The binder covered a largely nonpolar surface on a peptidase from Mycobacteriaceae. Strands presenting methionine, valine and proline formed its middle. A helix bearing tryptophan and arginine lay along one side, and the surrounding loops supplied tyrosines, an asparagine and a lysine. The binder, a 78-residue miniprotein, met this surface with its first two helices.

Target sequence: MRRLARFNKYVTNPLQRLWASRLPYMAVIEHTGRKSGKAYRTPVMAFVDAKAISVVLNYGEKSDWVRNVQAAGNAGVVHRGKRYHLTKPRIIPATDQKARLVASLAPRV

Starting binder sequence: KTFEKRFEMAYLDRIFDIFAEYDISDDEIFDKFEIAYKYGMKKAREYKKENGGNASKAEIKALVEKVAAEAKKLLFGQ

In silico complex, binder last:
């Protein structure tokens, strides 16, 4: 199966990785490494409405992408082919449900 | 909700939980997600063709567990 993934020469193309954001329960988080300054993209399971996002933290509250977003206080979000600016991130700790990152969304101008 | 949407939502949650068990690099995660997603939706469509779209909640859960375990073996050799 690794050979099948390598067959697609567009795997490293950033535009091709955005296809996952078109699924209704998916988003792509665009974040900057807090030490490296490098841009990263992370696919997440998320629920998006007009002004808010709730991201399921399957990778944990202390994953690199969560730490990057918390440190910056903002991030990019791609959902259903549209780009948003994420602000005011906060963590809802796990209880009988998984932890979430919740935040405000605005369309990116 | 259609059978495919019910399966998809539960399956993706299980796939991301499986991914959390492994140290998958950011460079690899999109490739592995694509393989897992296409595999799972193919198996769901095959199930619907053989059994119809009226699966109970318990049947959906059982199918998701089976198909996610197959995807895990496909991706990680378990």
């Amino acid at each position: 199966m690794r050979r099948l993934a390598r067959f697609n020469k567009y795997v490293t193309n950033p535009l091709q990785r955005l296809w996952a954001s078109r699924l209704p329960y998916m988003a792509v988080i665009e974040h900057t490494g807090r030490k490296s300054g490098k841009a990263y993209r992370t696919p997440v399971m998320a629920f998006v409405d007009a002004k808010a996002i709730s991201v399921v933290l399957n990778y944990g509250e202390k994953s690199d992408w969560v730490r990057n977003v918390q440190a910056a206080g903002n991030a990019g979000v791609v959902h259903r082919g549209k780009r948003y600016h994420l602000t005011k991130p906060r963590i809802i700790p796990a209880t009988d449900q998984k932890a979430r990152l919740v935040a405000s969304l605005a369309p990116r101008v | 909700k259609t059978f495919e949407k019910r399966f998809e939502m539960a399956y993706l949650d299980r796939i991301f939980d499986i991914f959390a068990e492994y140290d998958i690099s950011d460079d690899e995660i999109f490739d592995k997600f694509e393989i897992a997603y296409k595999y799972g939706m193919k198996k769901a469509r095959e199930y619907k063709k053989e059994n119809g779209g009226n699966a109970s909640k318990a049947e959906i859960k059982a199918l998701v567990e089976k198909v996610a375990a197959e995807a895990k073996k496909l991706l990680f050799g378990q």

All structures and binding effects here were computed, not measured, and may be mistaken. Each mutant was made from the incumbent, the best design up to that point, and compared with it.

## Mutant 1: position 17

The edit was D to Q at position 17, in binder helix 1, where the aspartate made a hydrogen bond to target N58 and a salt bridge to target K98. Computed binding went down, and the starting design stayed the incumbent. The mutant could not be placed reliably on the target. Glutamine is longer and uncharged, so it probably could not reproduce that pair of interactions.

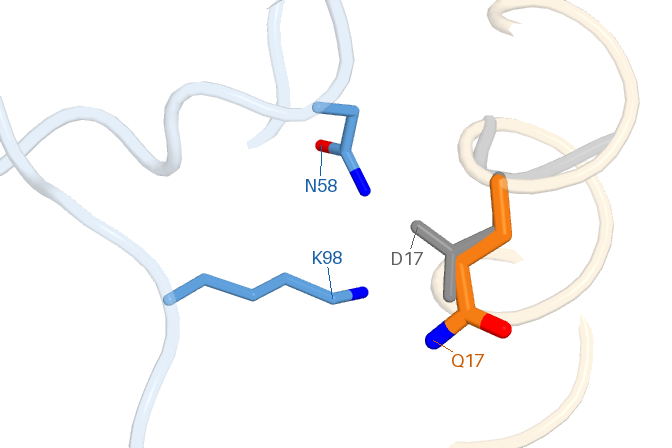
D to Q at position 17, overlaid on the earlier pose, with the old side chain gray, the new one orange, and target N58 and K98 blue. The close-ups each come from a single predicted structure, whose polar contacts are dashed; a bond that most other predictions lack is treated as absent in the text.

## Mutant 2: position 33

F to L at position 33 changed a helix 2 residue that rested against target W19, L23 and M26. The result was a predicted gain, and this mutant became the incumbent. The leucine only grazed target W19, M26 and P43, but binder F16 now reached target M45, and binder D26 packed against and hydrogen-bonded to target T42. The smaller side chain may have let the binder settle closer to the strands.

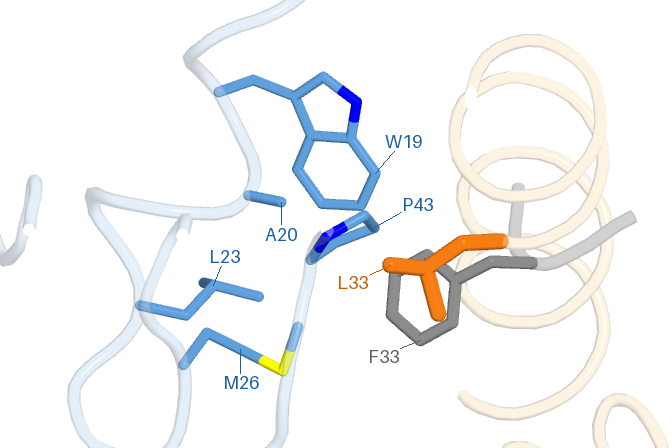
F to L at position 33, with target W19, A20, L23, M26 and P43.

## Mutant 3: position 17

D to K at position 17 reversed the charge of the residue paired with target N58 and K98. It was computed to be unfavorable and was dropped. The lysine made only glancing contact with N58, the salt bridge was gone, and binder D26 stopped packing against target T42. A positive charge likely sat poorly beside the target's own lysine.

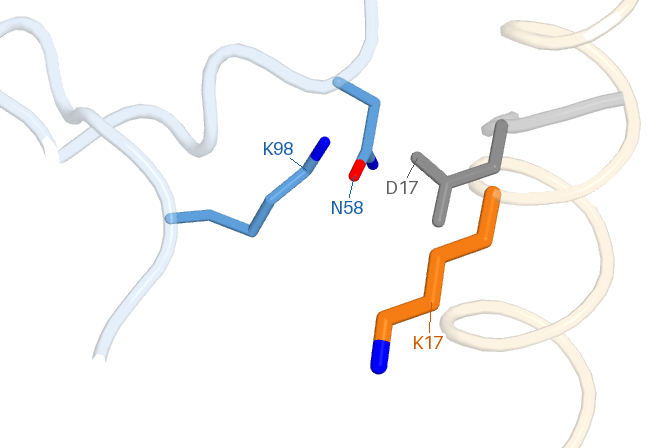
D to K at position 17, with target N58 and K98.

## Mutant 4: position 35

I to K at position 35 altered a helix 2 residue that had no persistent contact with the target. A large predicted loss followed, so the isoleucine stayed. No dependable bound arrangement emerged, and interface contacts did not explain the result. The isoleucine may have supported the binder's own fold in a way a charged side chain could not.

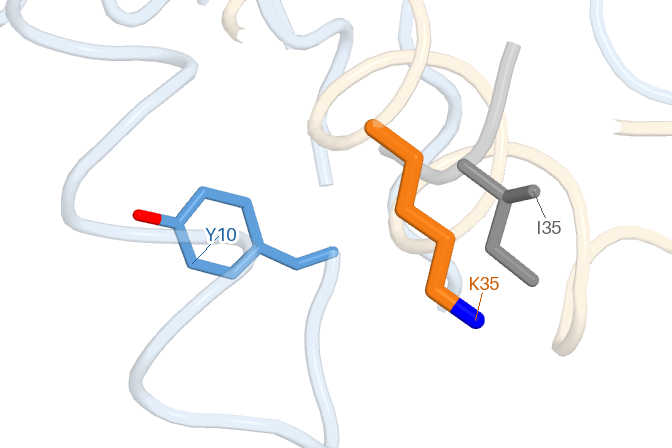
I to K at position 35, with target Y10.

## Mutant 5: position 30

In helix 2, F to Q at position 30 replaced a ring that lay against target R17, V28, R41 and P43. Computed binding went down sharply, and the incumbent stood. The mutant's placement was uncertain. A polar amide was probably a poor match for a patch made of valine, proline and the carbon stems of arginines.

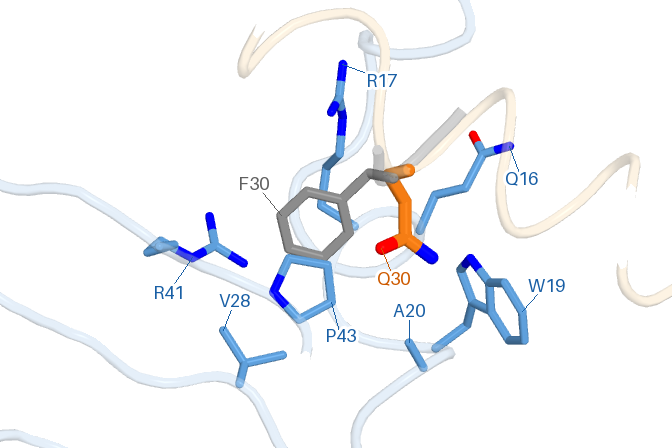
F to Q at position 30, overlaid on the earlier pose, with target Q16, R17, W19, A20, V28, R41 and P43.

## Mutant 6: position 20

A to M at position 20 lengthened a helix 1 side chain that touched target Y59. This was computed to be strongly unfavorable and was not kept. The model gave no trustworthy complex. A plausible reading was that the space beside the tyrosine had room for a methyl group but not for methionine.

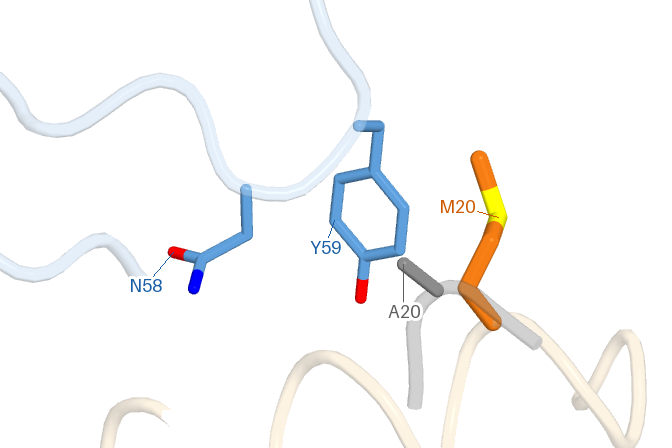
A to M at position 20, with target N58 and Y59.

## Mutant 7: position 16

The edit was F to A at position 16, where the helix 1 ring sat among target M26, P43, V44, M45, N58 and Y59. The predicted loss was large, and phenylalanine was retained. The mutant had no well-defined position on the target. Alanine presumably left the nonpolar center of the site unfilled.

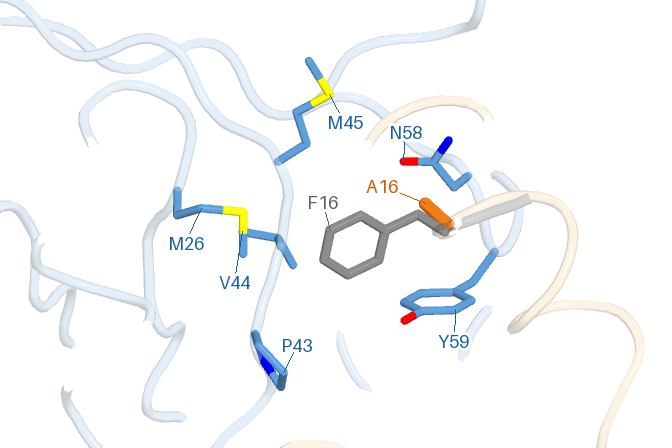
F to A at position 16, overlaid on the earlier pose, with target M26, P43, V44, M45, N58 and Y59.

## Mutant 8: position 9

M to L at position 9 changed a helix 1 residue lying against target Y25 and F47. Computed binding stayed about level, and the incumbent kept its methionine. Leucine held both contacts and added target M45. The two similarly sized nonpolar side chains seemed interchangeable here, despite the added contact.

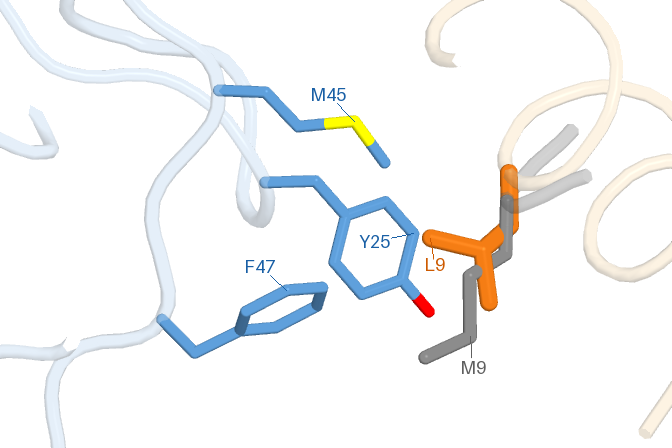
M to L at position 9, with target Y25, M45 and F47.

## Mutant 9: position 30

F to I at position 30 put a branched aliphatic group in place of the ring touching target R17, V28, R41 and P43. The edit was computed to be roughly neutral and was not carried forward. Isoleucine kept only the contact with P43. Set beside the glutamine result, this suggested that nonpolar character mattered more than the ring's full reach.

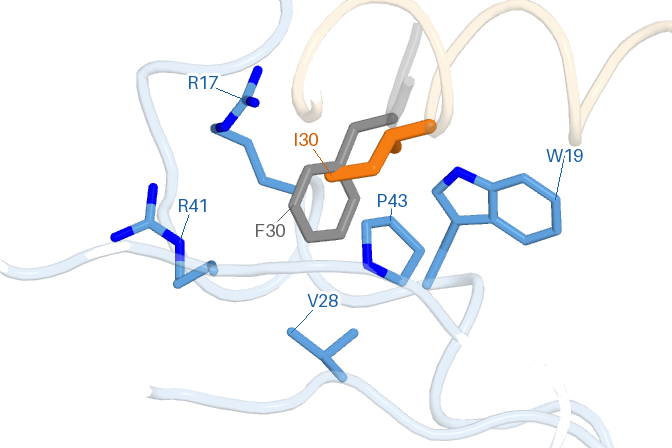
F to I at position 30, with target R17, W19, V28, R41 and P43.

## Mutant 10: position 13

In helix 1, D to S at position 13 replaced a residue that packed against target M45, hydrogen-bonded to N58 and formed a salt bridge with K98. There was a predicted loss, and the aspartate stayed. Serine still touched M45 but made neither polar interaction, probably because it is shorter and has no charge.

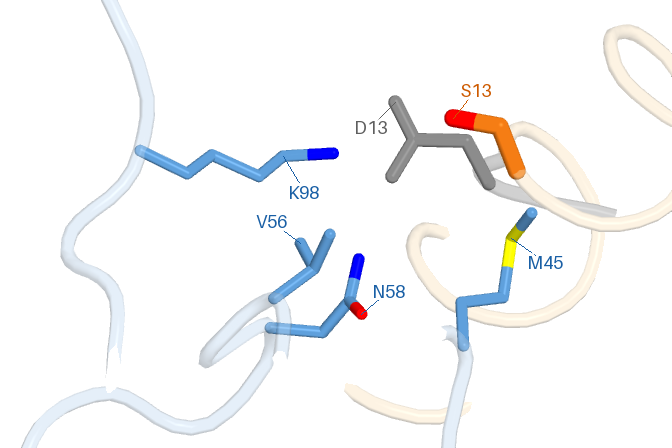
D to S at position 13, with target M45, V56, N58 and K98.

## Mutant 11: position 27

D to M at position 27 changed a helix 2 residue that engaged target R17 through packing, a salt bridge and a backbone hydrogen bond. Computed binding went far down, and the edit was discarded. No reliable binding mode was found. Methionine cannot pair with the arginine's charge, and that pairing may have helped hold helix 2 in place.

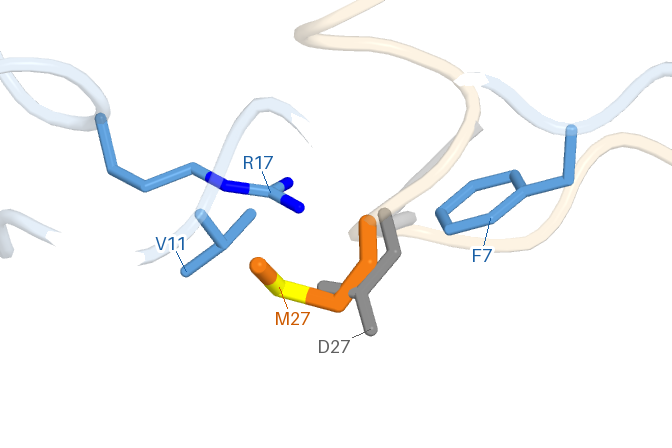
D to M at position 27, overlaid on the earlier pose, with target F7, V11 and R17.

## Mutant 12: position 13

D to G at position 13 removed the side chain that met target M45, N58 and K98. The change was computed to be unfavorable, leaving the incumbent in place. Glycine merely brushed M45 and N58. As with serine, the missing carboxylate was the likely cause, and glycine may also have loosened the helix.

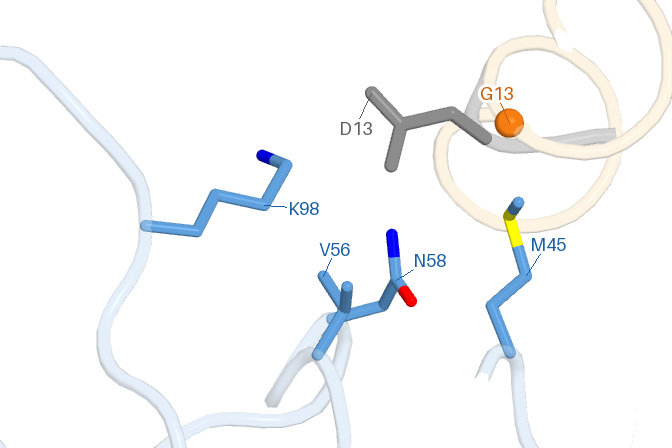
D to G at position 13, with target M45, V56, N58 and K98.

## Mutant 13: position 17

D to E at position 17 added a methylene to the acid that joined target N58 and K98. It gave a predicted loss and was set aside. Glutamate packed against K98 and kept the salt bridge, but not the hydrogen bond to N58. Binder D26 also lost its packing with target T42, and binder D31 its salt bridge to target R17. Together with glutamine and lysine, this implied that aspartate's short reach mattered and that charge alone was insufficient.

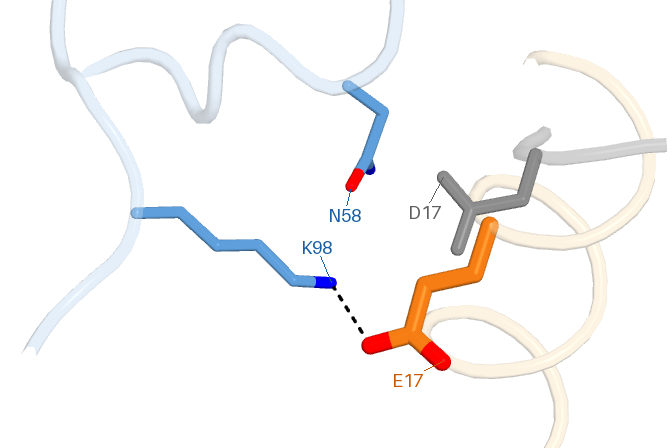
D to E at position 17, with target N58 and K98.

## Mutant 14: position 30

F to E at position 30 placed an acid where the ring had met target R17, V28, R41 and P43. Computed binding went down, so the ring remained. Glutamate touched only R17, and binder D26 no longer packed against target T42. The site again appeared to prefer a nonpolar group, though the nearby arginines may have made an acid less costly than glutamine.

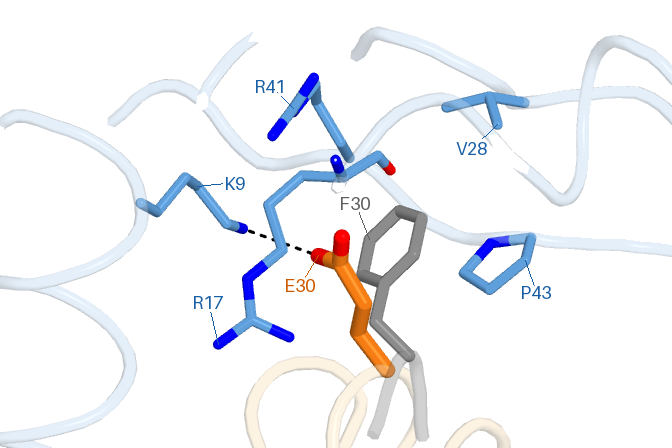
F to E at position 30, with target K9, R17, V28, R41 and P43.

## Mutant 15: position 24

I to T at position 24 fell in the loop between binder helices 1 and 2, where the isoleucine had no lasting target contact. The outcome was a large predicted loss, and the incumbent was unchanged. The complex could not be modelled with confidence. No direct contact accounted for this, but a smaller, more polar residue may have weakened the packing that aligned the two helices.

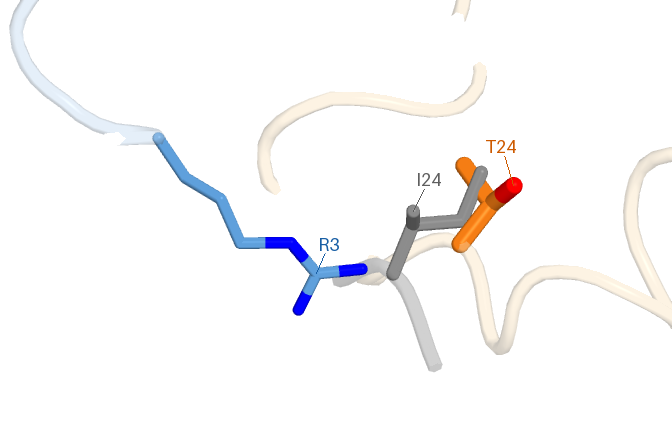
I to T at position 24, overlaid on the earlier pose, with target R3.

## Mutant 16: position 9

M to I at position 9 put a beta-branched side chain where methionine touched target Y25 and F47. Computed binding went up substantially, making this the incumbent. Isoleucine lay against target Y25 and M45, and binder L12 also reached M45. Leucine at position 9 had touched M45 without a predicted gain, so that contact alone was no explanation. Isoleucine's particular shape may have seated helix 1 better.

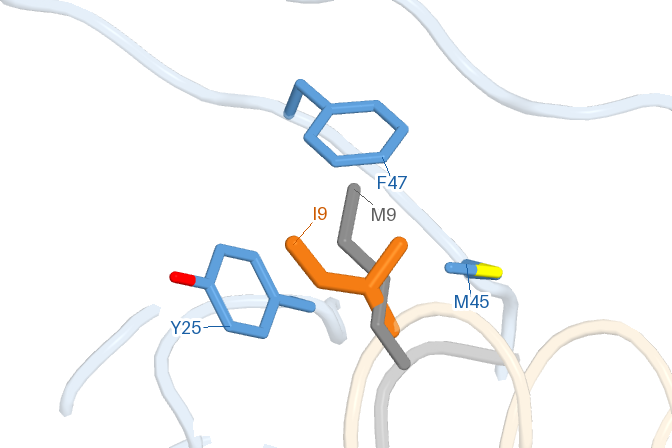
M to I at position 9, with target Y25, M45 and F47.

## Mutant 17: position 24

I to L at position 24 exchanged isomers at a loop site with no regular target partner. The edit was computed to be favorable and joined the incumbent. Leucine made no lasting target contact either, so the interface offered no explanation. Given the threonine result, the loop may have needed a sizable nonpolar residue, with leucine fitting its geometry better.

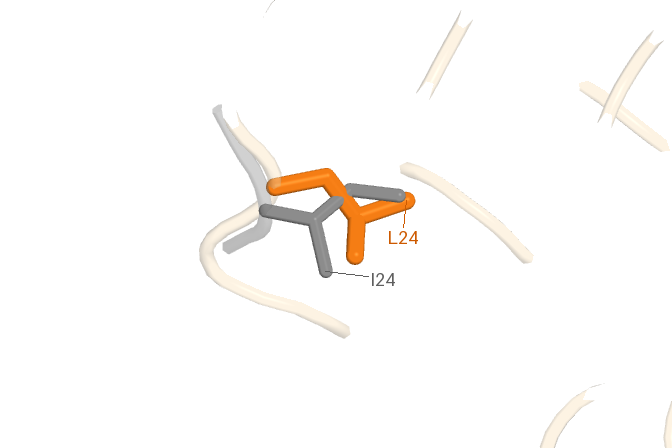
I to L at position 24, with no target residue near enough to be drawn.

## Mutant 18: position 9

I to M at position 9 restored the starting residue where isoleucine touched target Y25 and M45. A predicted loss resulted, and isoleucine was kept. Methionine returned to target Y25 and F47, and binder E8 picked up target P24, while binder L12 lost target M45. This supported the idea that isoleucine positioned the neighboring turn of helix 1 over M45.

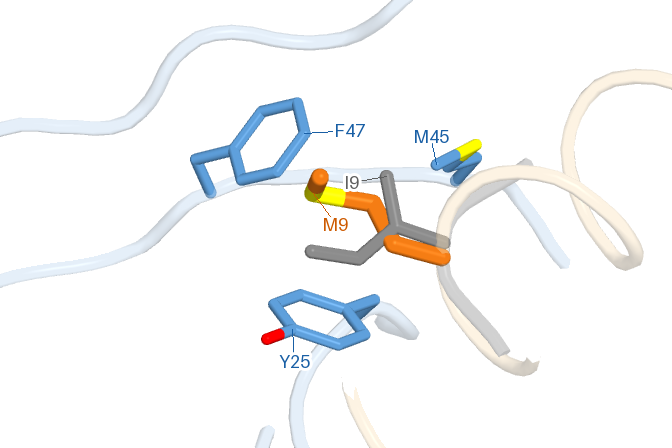
I to M at position 9, with target Y25, M45 and F47.

## Mutant 19: position 23

D to G at position 23 removed a loop side chain that had no sustained contact with the target. Computed binding went up, and the mutant became the incumbent. Glycine itself only skimmed target Y59, but binder F19 and L24 gained backbone hydrogen bonds to that tyrosine, and binder D26 packed against target P43. Binder L12 lost target M26, and binder F16 lost Y59. Glycine's backbone freedom probably let the loop fit around the tyrosine.

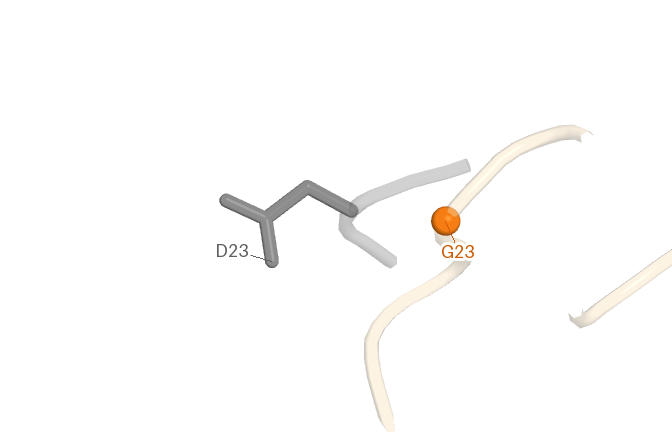
D to G at position 23, with no target residue near enough to be drawn.

## The resulting design

The best design overall combined M to I at position 9, D to G at position 23, I to L at position 24 and F to L at position 33. It showed a large predicted gain over the start, and its interface was modelled with confidence.

Final binder sequence: KTFEKRFEIAYLDRIFDIFAEYGLSDDEIFDKLEIAYKYGMKKAREYKKENGGNASKAEIKALVEKVAAEAKKLLFGQ

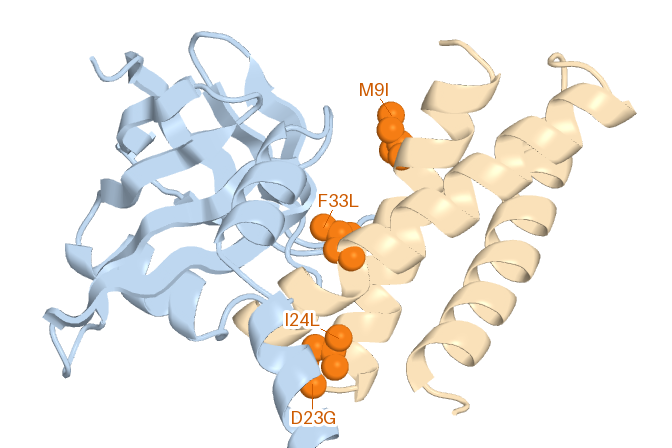
The whole final complex, with the target pale blue, the binder pale orange and the side chains that differ from the start as orange spheres.

## What the target wanted

The predictions favored a nonpolar center with closely matched shapes. Binder F16 covered target M26, P43, V44 and M45, and isoleucine at position 9 suited the area around target Y25 and M45 better than methionine or leucine. Position 30 needed a nonpolar group over target P43, with phenylalanine and isoleucine about equal. Smaller residues were preferred at two sites: leucine at position 33, beside target W19 and M26, and alanine at position 20, against target Y59.

Around that center, the predictions favored aspartates, with binder D13 and D17 facing target N58 and K98, and binder D27 facing target R17. The connecting loop did best with glycine at position 23 and leucine at position 24, an arrangement that offered backbone hydrogen bonds to target Y59.

The changes to avoid, by these predictions, were removing those acids, lengthening the one at position 17, cutting back the ring at position 16, adding bulk at position 20 and making position 30 polar. Polar replacements were also disfavored at binder positions 24 and 35, where nonpolar side chains probably held the binder in the shape this surface required.